Designing a minibinder against chorismate mutase

How does a small helical protein hold a surface where oily and charged side chains lie side by side? Covering a hydrophobic group is usually favorable, but covering a charge costs energy unless a partner replaces the water it loses. This site on chorismate mutase from Hyphomicrobiales poses both problems, across several helices and a loop.

The target sequence: MSGRASDEFPLAPLRVEIDAVDAEIVGLLARRLGIVERVIAIKQEHGLPALLPDRVEEVVAHVREKASQGGVPPDLAETLWRAMIDWTIAYEERRLPEPRS

The starting binder, 79 residues long: MIEKLTPDELLEKIKNGELDITEALSIMRERESEAAKRALEAIFAYYEDILLYGDASELTAQKARDAYDEFLAEERAAQ

Nothing here has been assayed; every structure and every effect on binding is a model's prediction. At each step a script makes replacements in the best binder so far, which we call the reference.

1. We need a binder at least as good as the starting one. Does Glu41Tyr clear that bar? Yes, and it is predicted to surpass it by far. The glutamate, on binder helix 3, only grazes the target's Leu48, whereas tyrosine lies against Leu48, Pro49, Leu52 and Pro53 of the target loop. A broad ring presumably suits these nonpolar residues better than a carboxylate does. Tyr41 joins the reference.

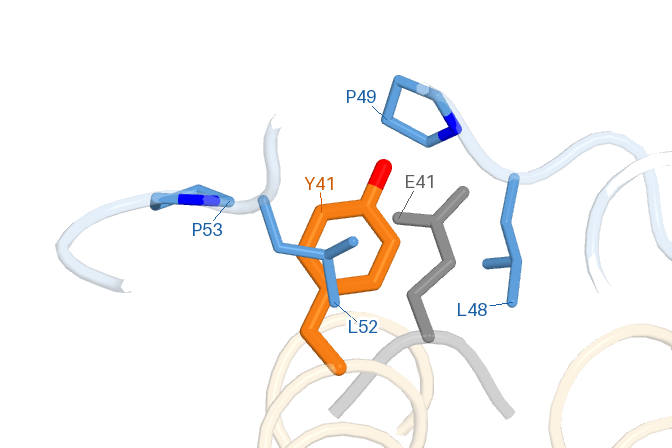
Glu41Tyr, with the old side chain in gray, the new one in orange, and target Leu48, Pro49, Leu52 and Pro53 in blue. These views use one predicted model apiece and draw its polar contacts as dashes; the description keeps to bonds found in a majority of the models.

2. Do Leu25Ala and Leu59Ala make a better binder? No, a worse one, by prediction. On helix 2, alanine still meets the target's His46 as leucine does, while position 59, on helix 4, loses its faint touch with target Glu58. Smaller side chains may cover less surface or support the binder's helices less well, but we cannot divide the blame. Both leucines stay.

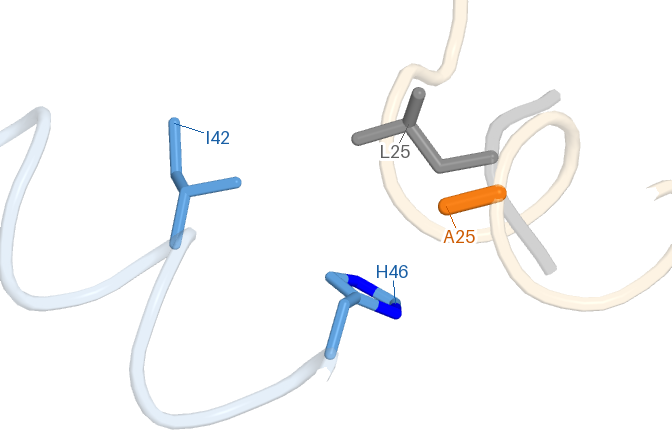
Leu25Ala beside target Ile42 and His46.

3. Does a variant with Phe44Ala and Leu51Glu hold the target more tightly? Seemingly not; its modelled grip loosens. Phe44, on binder helix 3, nestles among target Val39, Ile42, Lys43, Leu48 and Leu52, and alanine scarcely reaches even the leucines. Position 51 exchanges contact with target Ile35 for a salt bridge to target Arg38. Lost hydrophobic contact probably outweighs the new charge pair, though either replacement could be responsible.

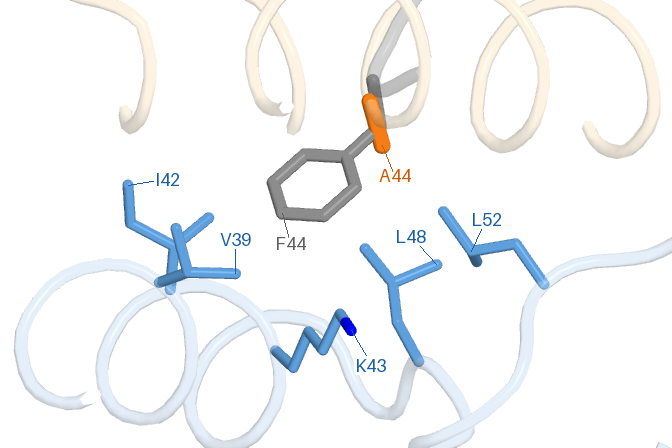
Phe44Ala among target Val39, Ile42, Lys43, Leu48 and Leu52.

4. Is the variant with Leu40Gln and Ala45Ser predicted to bind more strongly? Yes, it appears so. Both sit on helix 3. Ser45 keeps alanine's contact with target Arg55 and adds a backbone hydrogen bond to it, while Gln40 eases away from target Leu48. The bond may help, but the binder's Glu48 also loses a salt bridge to target Lys43, so the contacts offer no clean explanation. Both replacements enter the reference.

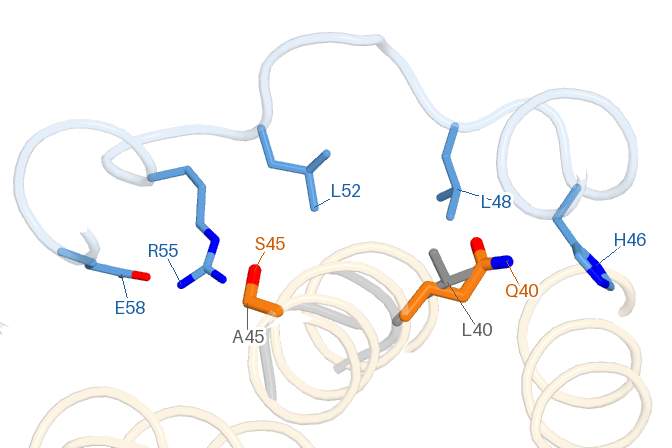
Ala45Ser and Leu40Gln with target His46, Leu48, Leu52, Arg55 and Glu58.

5. Is Glu48Tyr harmful or helpful? Harmful, the prediction says. This helix 3 glutamate forms a salt bridge with target Arg55, although it also lies near the like charge of target Glu92. Tyrosine removes that repulsion and rests against target Val39 and Arg55, but gives up the bridge. The charge pair seems to be worth more, and Glu48 stays.

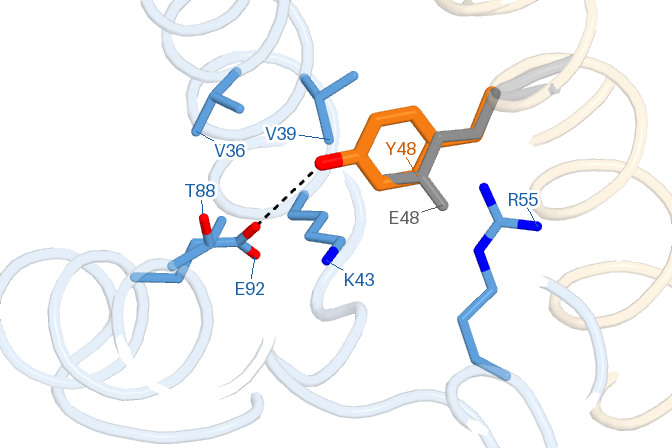
Glu48Tyr near target Val39, Lys43, Arg55 and Glu92.

6. What is your verdict on Leu25Lys with Tyr41Phe: a help, a hindrance, or neither? A large predicted hindrance. The variant cannot be placed reliably on the target, so we have no new contacts to read. Lysine puts a charge where leucine meets target His46, and phenylalanine removes the hydroxyl from the ring beside the target loop. Either could matter, and neither is kept.

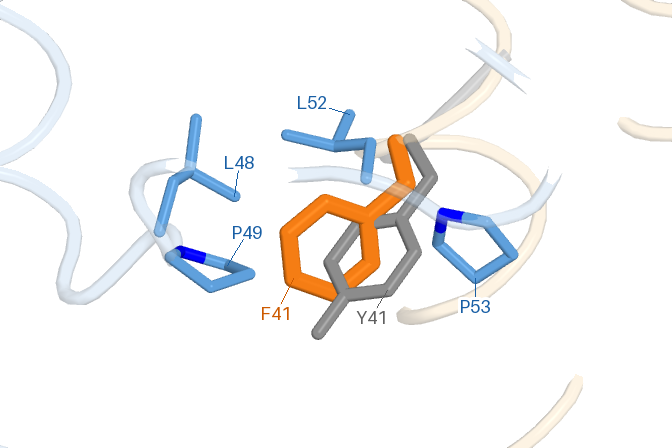
Tyr41Phe, superimposed on the reference's pose, with target Leu48, Pro49, Leu52 and Pro53.

7. Does Thr22His at least match the reference? Yes, and it is computed to surpass it. Threonine, on helix 2, simply leans on target His46. Histidine keeps that contact, reaches target Ile42, and hydrogen bonds to target Glu45 and His46. A ring with polar nitrogens plausibly serves both the oily and the polar parts of this helix end. His22 is carried forward.

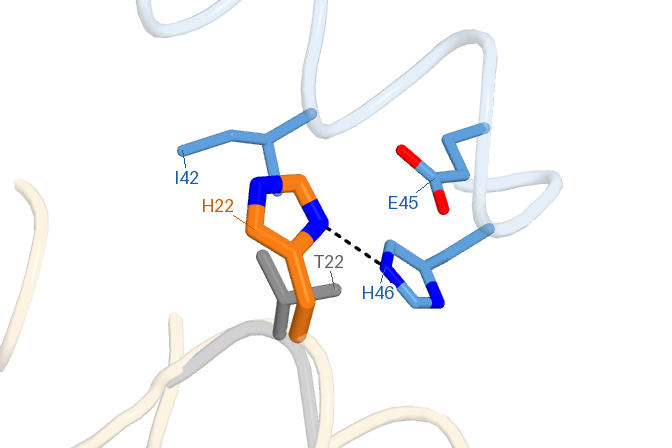
Thr22His beside target Ile42, Glu45 and His46.

8. Do Leu25Phe and Arg29His improve the binder? No, they are predicted to make it far worse. Phe25 adds contact with target Ile42, but His29 loses arginine's hydrogen bonds to the backbone of target Glu45 and His46. The binder's His22 also stops resting against His46. These helix 2 positions all face the same small patch, and perhaps so many rings cannot fit there together.

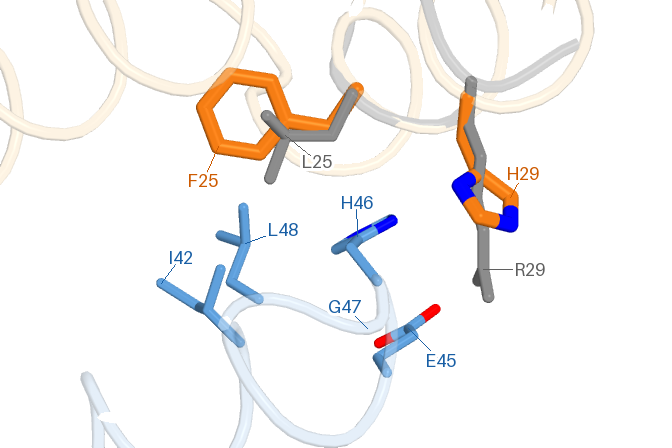
Arg29His and Leu25Phe with target Ile42, Glu45, His46, Gly47 and Leu48.

9. Does Ser45Arg tighten the hold? Seemingly not; the modelled grip loosens greatly. Arginine gains salt bridges to target Asp54 and Glu58, yet it brings a positive charge up against target Arg55, where serine sits uncharged. The binder's Tyr41 also loses touch with target Pro53. Repulsion and crowding probably cost more than the bridges return, so Ser45 remains.

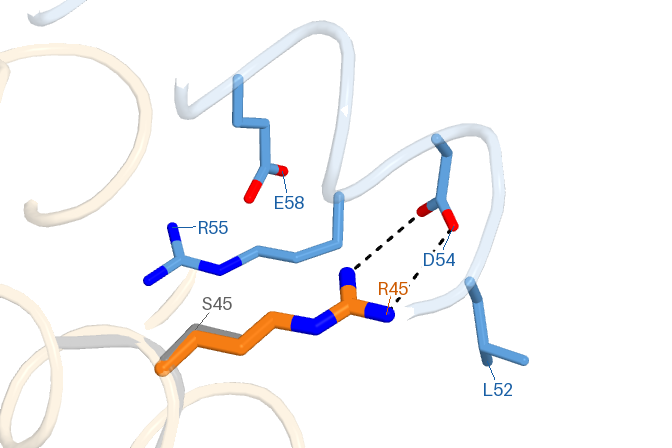
Ser45Arg among target Leu52, Asp54, Arg55 and Glu58.

10. Is the Leu52Met variant predicted to bind more strongly? No, it appears comparable. Near the end of binder helix 3, methionine lies against target Arg32 and Ile35 just as leucine does. Either nonpolar side chain seems able to cover this patch, and the reference keeps its leucine.

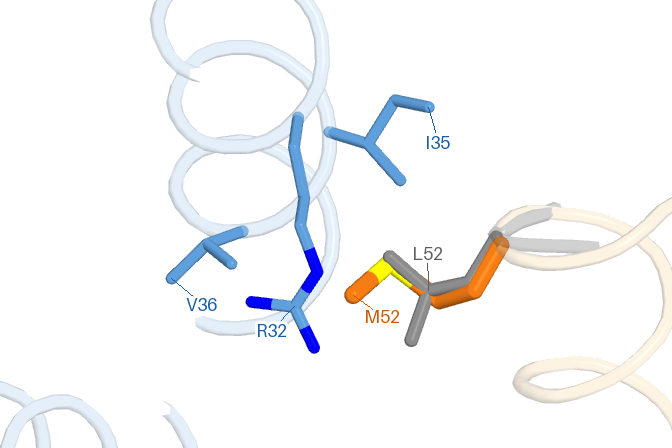
Leu52Met beside target Arg32, Ile35 and Val36.

11. Is Leu25Phe alone harmful or helpful? Harmful, as modelled. Leucine contacts target His46, and phenylalanine reaches target Ile42 and Leu48 as well, so the contacts do not explain the loss. The rigid ring may simply fit less comfortably. The penalty is smaller than in step 8, suggesting that Arg29His adds to the damage there.

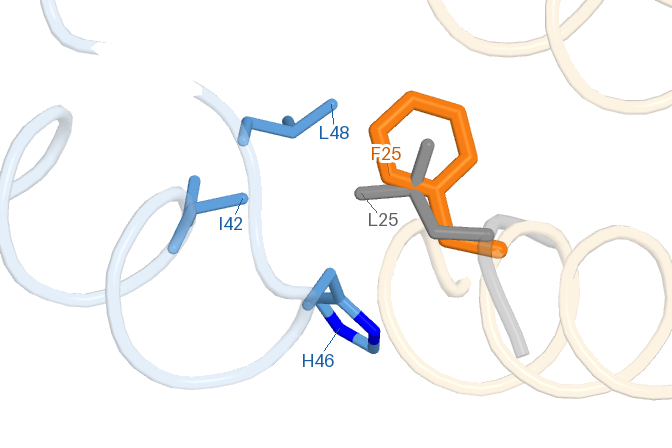
Leu25Phe with target Ile42, His46 and Leu48.

12. How would you judge Arg29His with Phe44Leu: help, hindrance, or neither? Neither, really, in the prediction. His29 has no lasting contact with the target, while Leu44 keeps target Ile42, Lys43 and Leu48 but lets go of Val39 and Leu52. The binder's Tyr41 shifts, gaining a hydrogen bond to the backbone of target Leu52, which may compensate. Arginine's hydrogen bonds thus look dispensable in this setting, though the reference is unchanged.

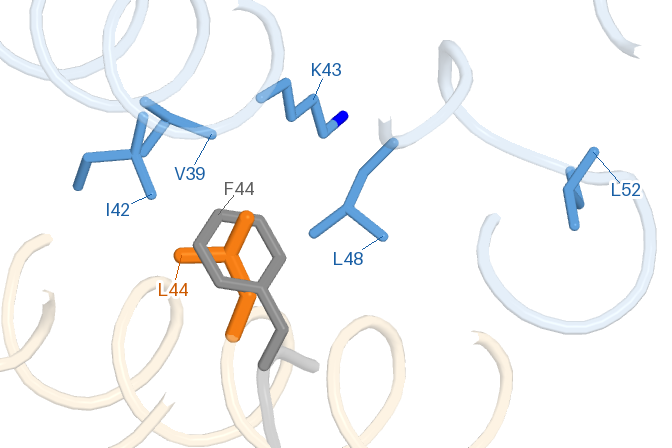
Phe44Leu among target Val39, Ile42, Lys43, Leu48 and Leu52.

13. Does Leu52Glu clear the bar set by the reference? No, it is predicted to fall short. Glutamate makes a salt bridge with target Arg32 but abandons leucine's contact with target Ile35. Recall that methionine is tolerated here: together these steps suggest that nonpolar cover matters more at this position than pairing with the nearby charge.

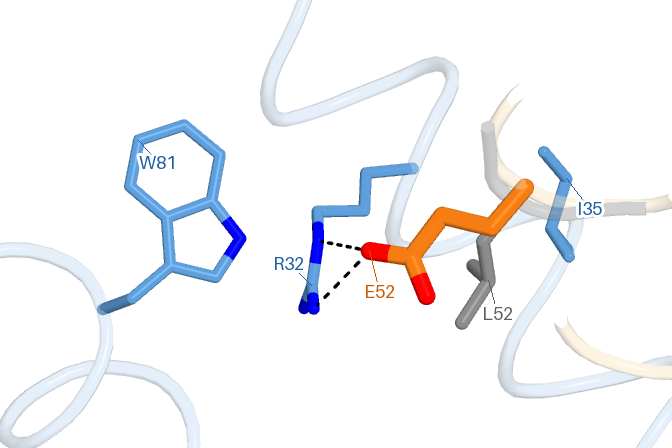
Leu52Glu near target Arg32, Ile35 and Trp81.

14. Does Phe44Leu by itself give a tighter hold? Seemingly not; the computed grip stays similar. Leucine retains target Val39, Ile42 and Lys43 while losing Leu48 and Leu52, and the binder's Ile21 now reaches target Ile42. A sizeable hydrophobic side chain appears sufficient, whether aromatic or not. With nothing gained, Phe44 stays.

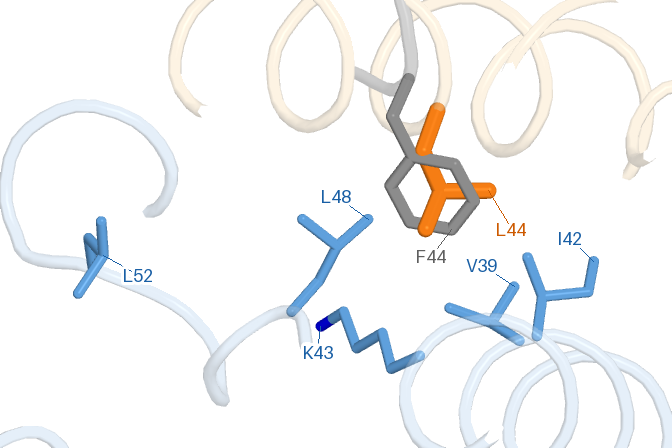
Phe44Leu with target Val39, Ile42, Lys43, Leu48 and Leu52.

15. Should we expect Ala56Thr to bind more strongly? No, it is predicted to bind more weakly. In the binder loop after helix 3, both residues merely brush target His62, so local contacts do not account for this. Farther off, the binder's Tyr41 loses target Leu48 and Pro53, while helix 4 gains contact with target Glu58. A branched side chain might alter the loop and reseat the binder.

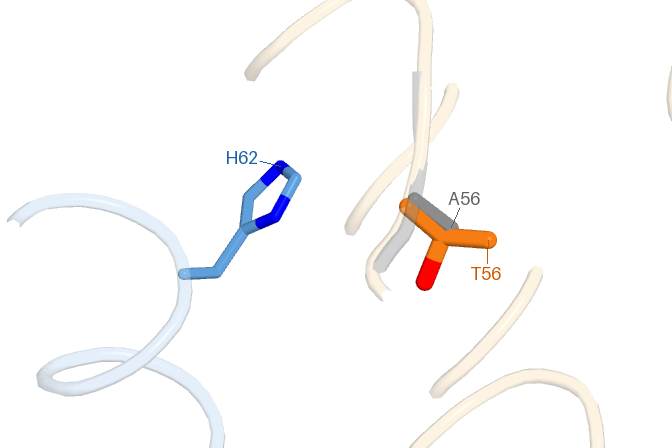
Ala56Thr beside target His62.

16. Does Tyr41Ile harm or help? It harms, according to the model. Of the target loop residues that tyrosine covers, isoleucine retains only Leu52, losing Leu48, Pro49 and Pro53. Hydrophobic character alone seems insufficient, probably because a short, branched side chain cannot span the loop.

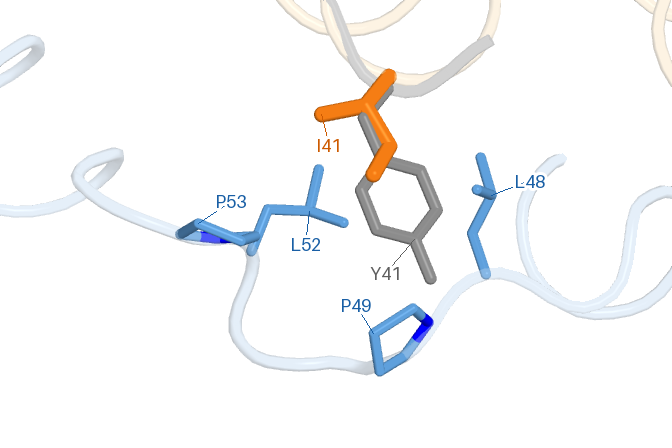
Tyr41Ile with target Leu48, Pro49, Leu52 and Pro53.

17. And your verdict on Asp55Tyr: help, hindrance, or neither? A hindrance, predicted to be severe. This binder loop aspartate hydrogen bonds to target His62 and forms a salt bridge with target Lys66. Tyrosine touches both and keeps a hydrogen bond to His62, but cannot pair charges. The binder's Tyr53 also loses target Val63 and its hydrogen bond to target Trp81. A compact acid probably suits the lysine while leaving room for that neighbor.

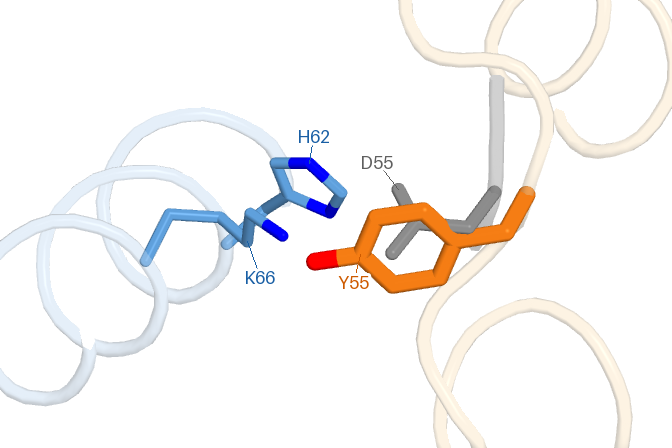
Asp55Tyr beside target His62 and Lys66.

18. Do Arg29Tyr and Tyr41Asn give a binder at least as good as the reference? No, it is predicted to fall far short. Tyr29 only skims target His46, without arginine's hydrogen bonds to the target backbone, and Asn41 keeps just Leu52 of the target loop. The resemblance to step 16 points to the uncovered loop, although we cannot separate the replacements.

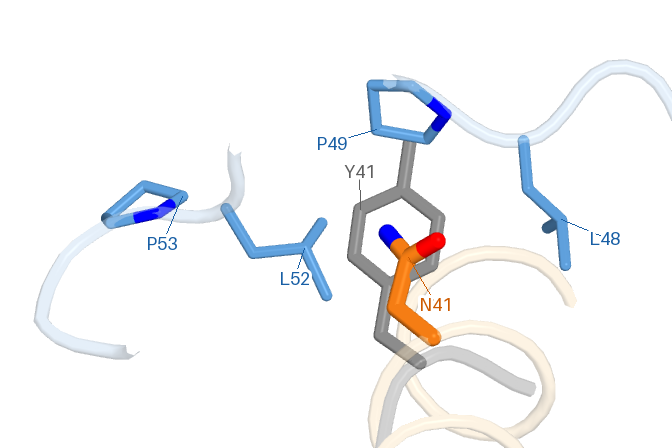
Tyr41Asn with target Leu48, Pro49, Leu52 and Pro53.

The best design overall is the reference from step 7. It carries Thr22His, Leu40Gln, Glu41Tyr and Ala45Ser, and is predicted to be far better than the start, with a confidently modelled interface.

Its sequence: MIEKLTPDELLEKIKNGELDIHEALSIMRERESEAAKRAQYAIFSYYEDILLYGDASELTAQKARDAYDEFLAEERAAQ

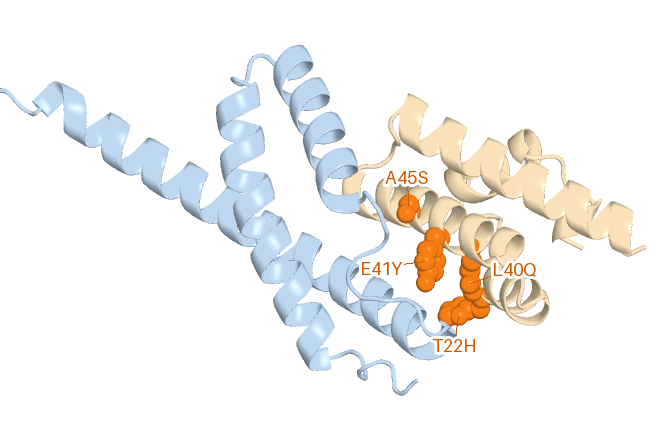
The whole final complex, with the target in pale blue, the binder in pale orange, and side chains that differ from the start as orange spheres.

So what does this target want? The predictions favor broad nonpolar cover from binder helix 3: tyrosine at 41 across the target's leucine and proline loop, phenylalanine or leucine at 44 against target Val39 and Ile42, and leucine or methionine at 52 against target Ile35. On helix 2 they favor histidine at 22 and leucine at 25 around target His46. The binder's Arg29 bonds to the backbone there, though histidine is tolerated alongside Leu44. Glutamine at 40 and serine at 45 are supported only as a pair.

Among the charges, the predictions favor keeping the binder's Glu48 opposite target Arg55 and its Asp55 opposite target Lys66. In the final model, the binder's Asp49, Tyr53 and Lys63 add polar contacts, but no replacement tests them.

They disfavor a short side chain at binder position 41, arginine at 45, glutamate at 52, threonine at 56, and the aromatic rings tried at 25, 48 and 55. Several of these add contacts or salt bridges and still weaken predicted binding, so weigh each new interaction against what it displaces.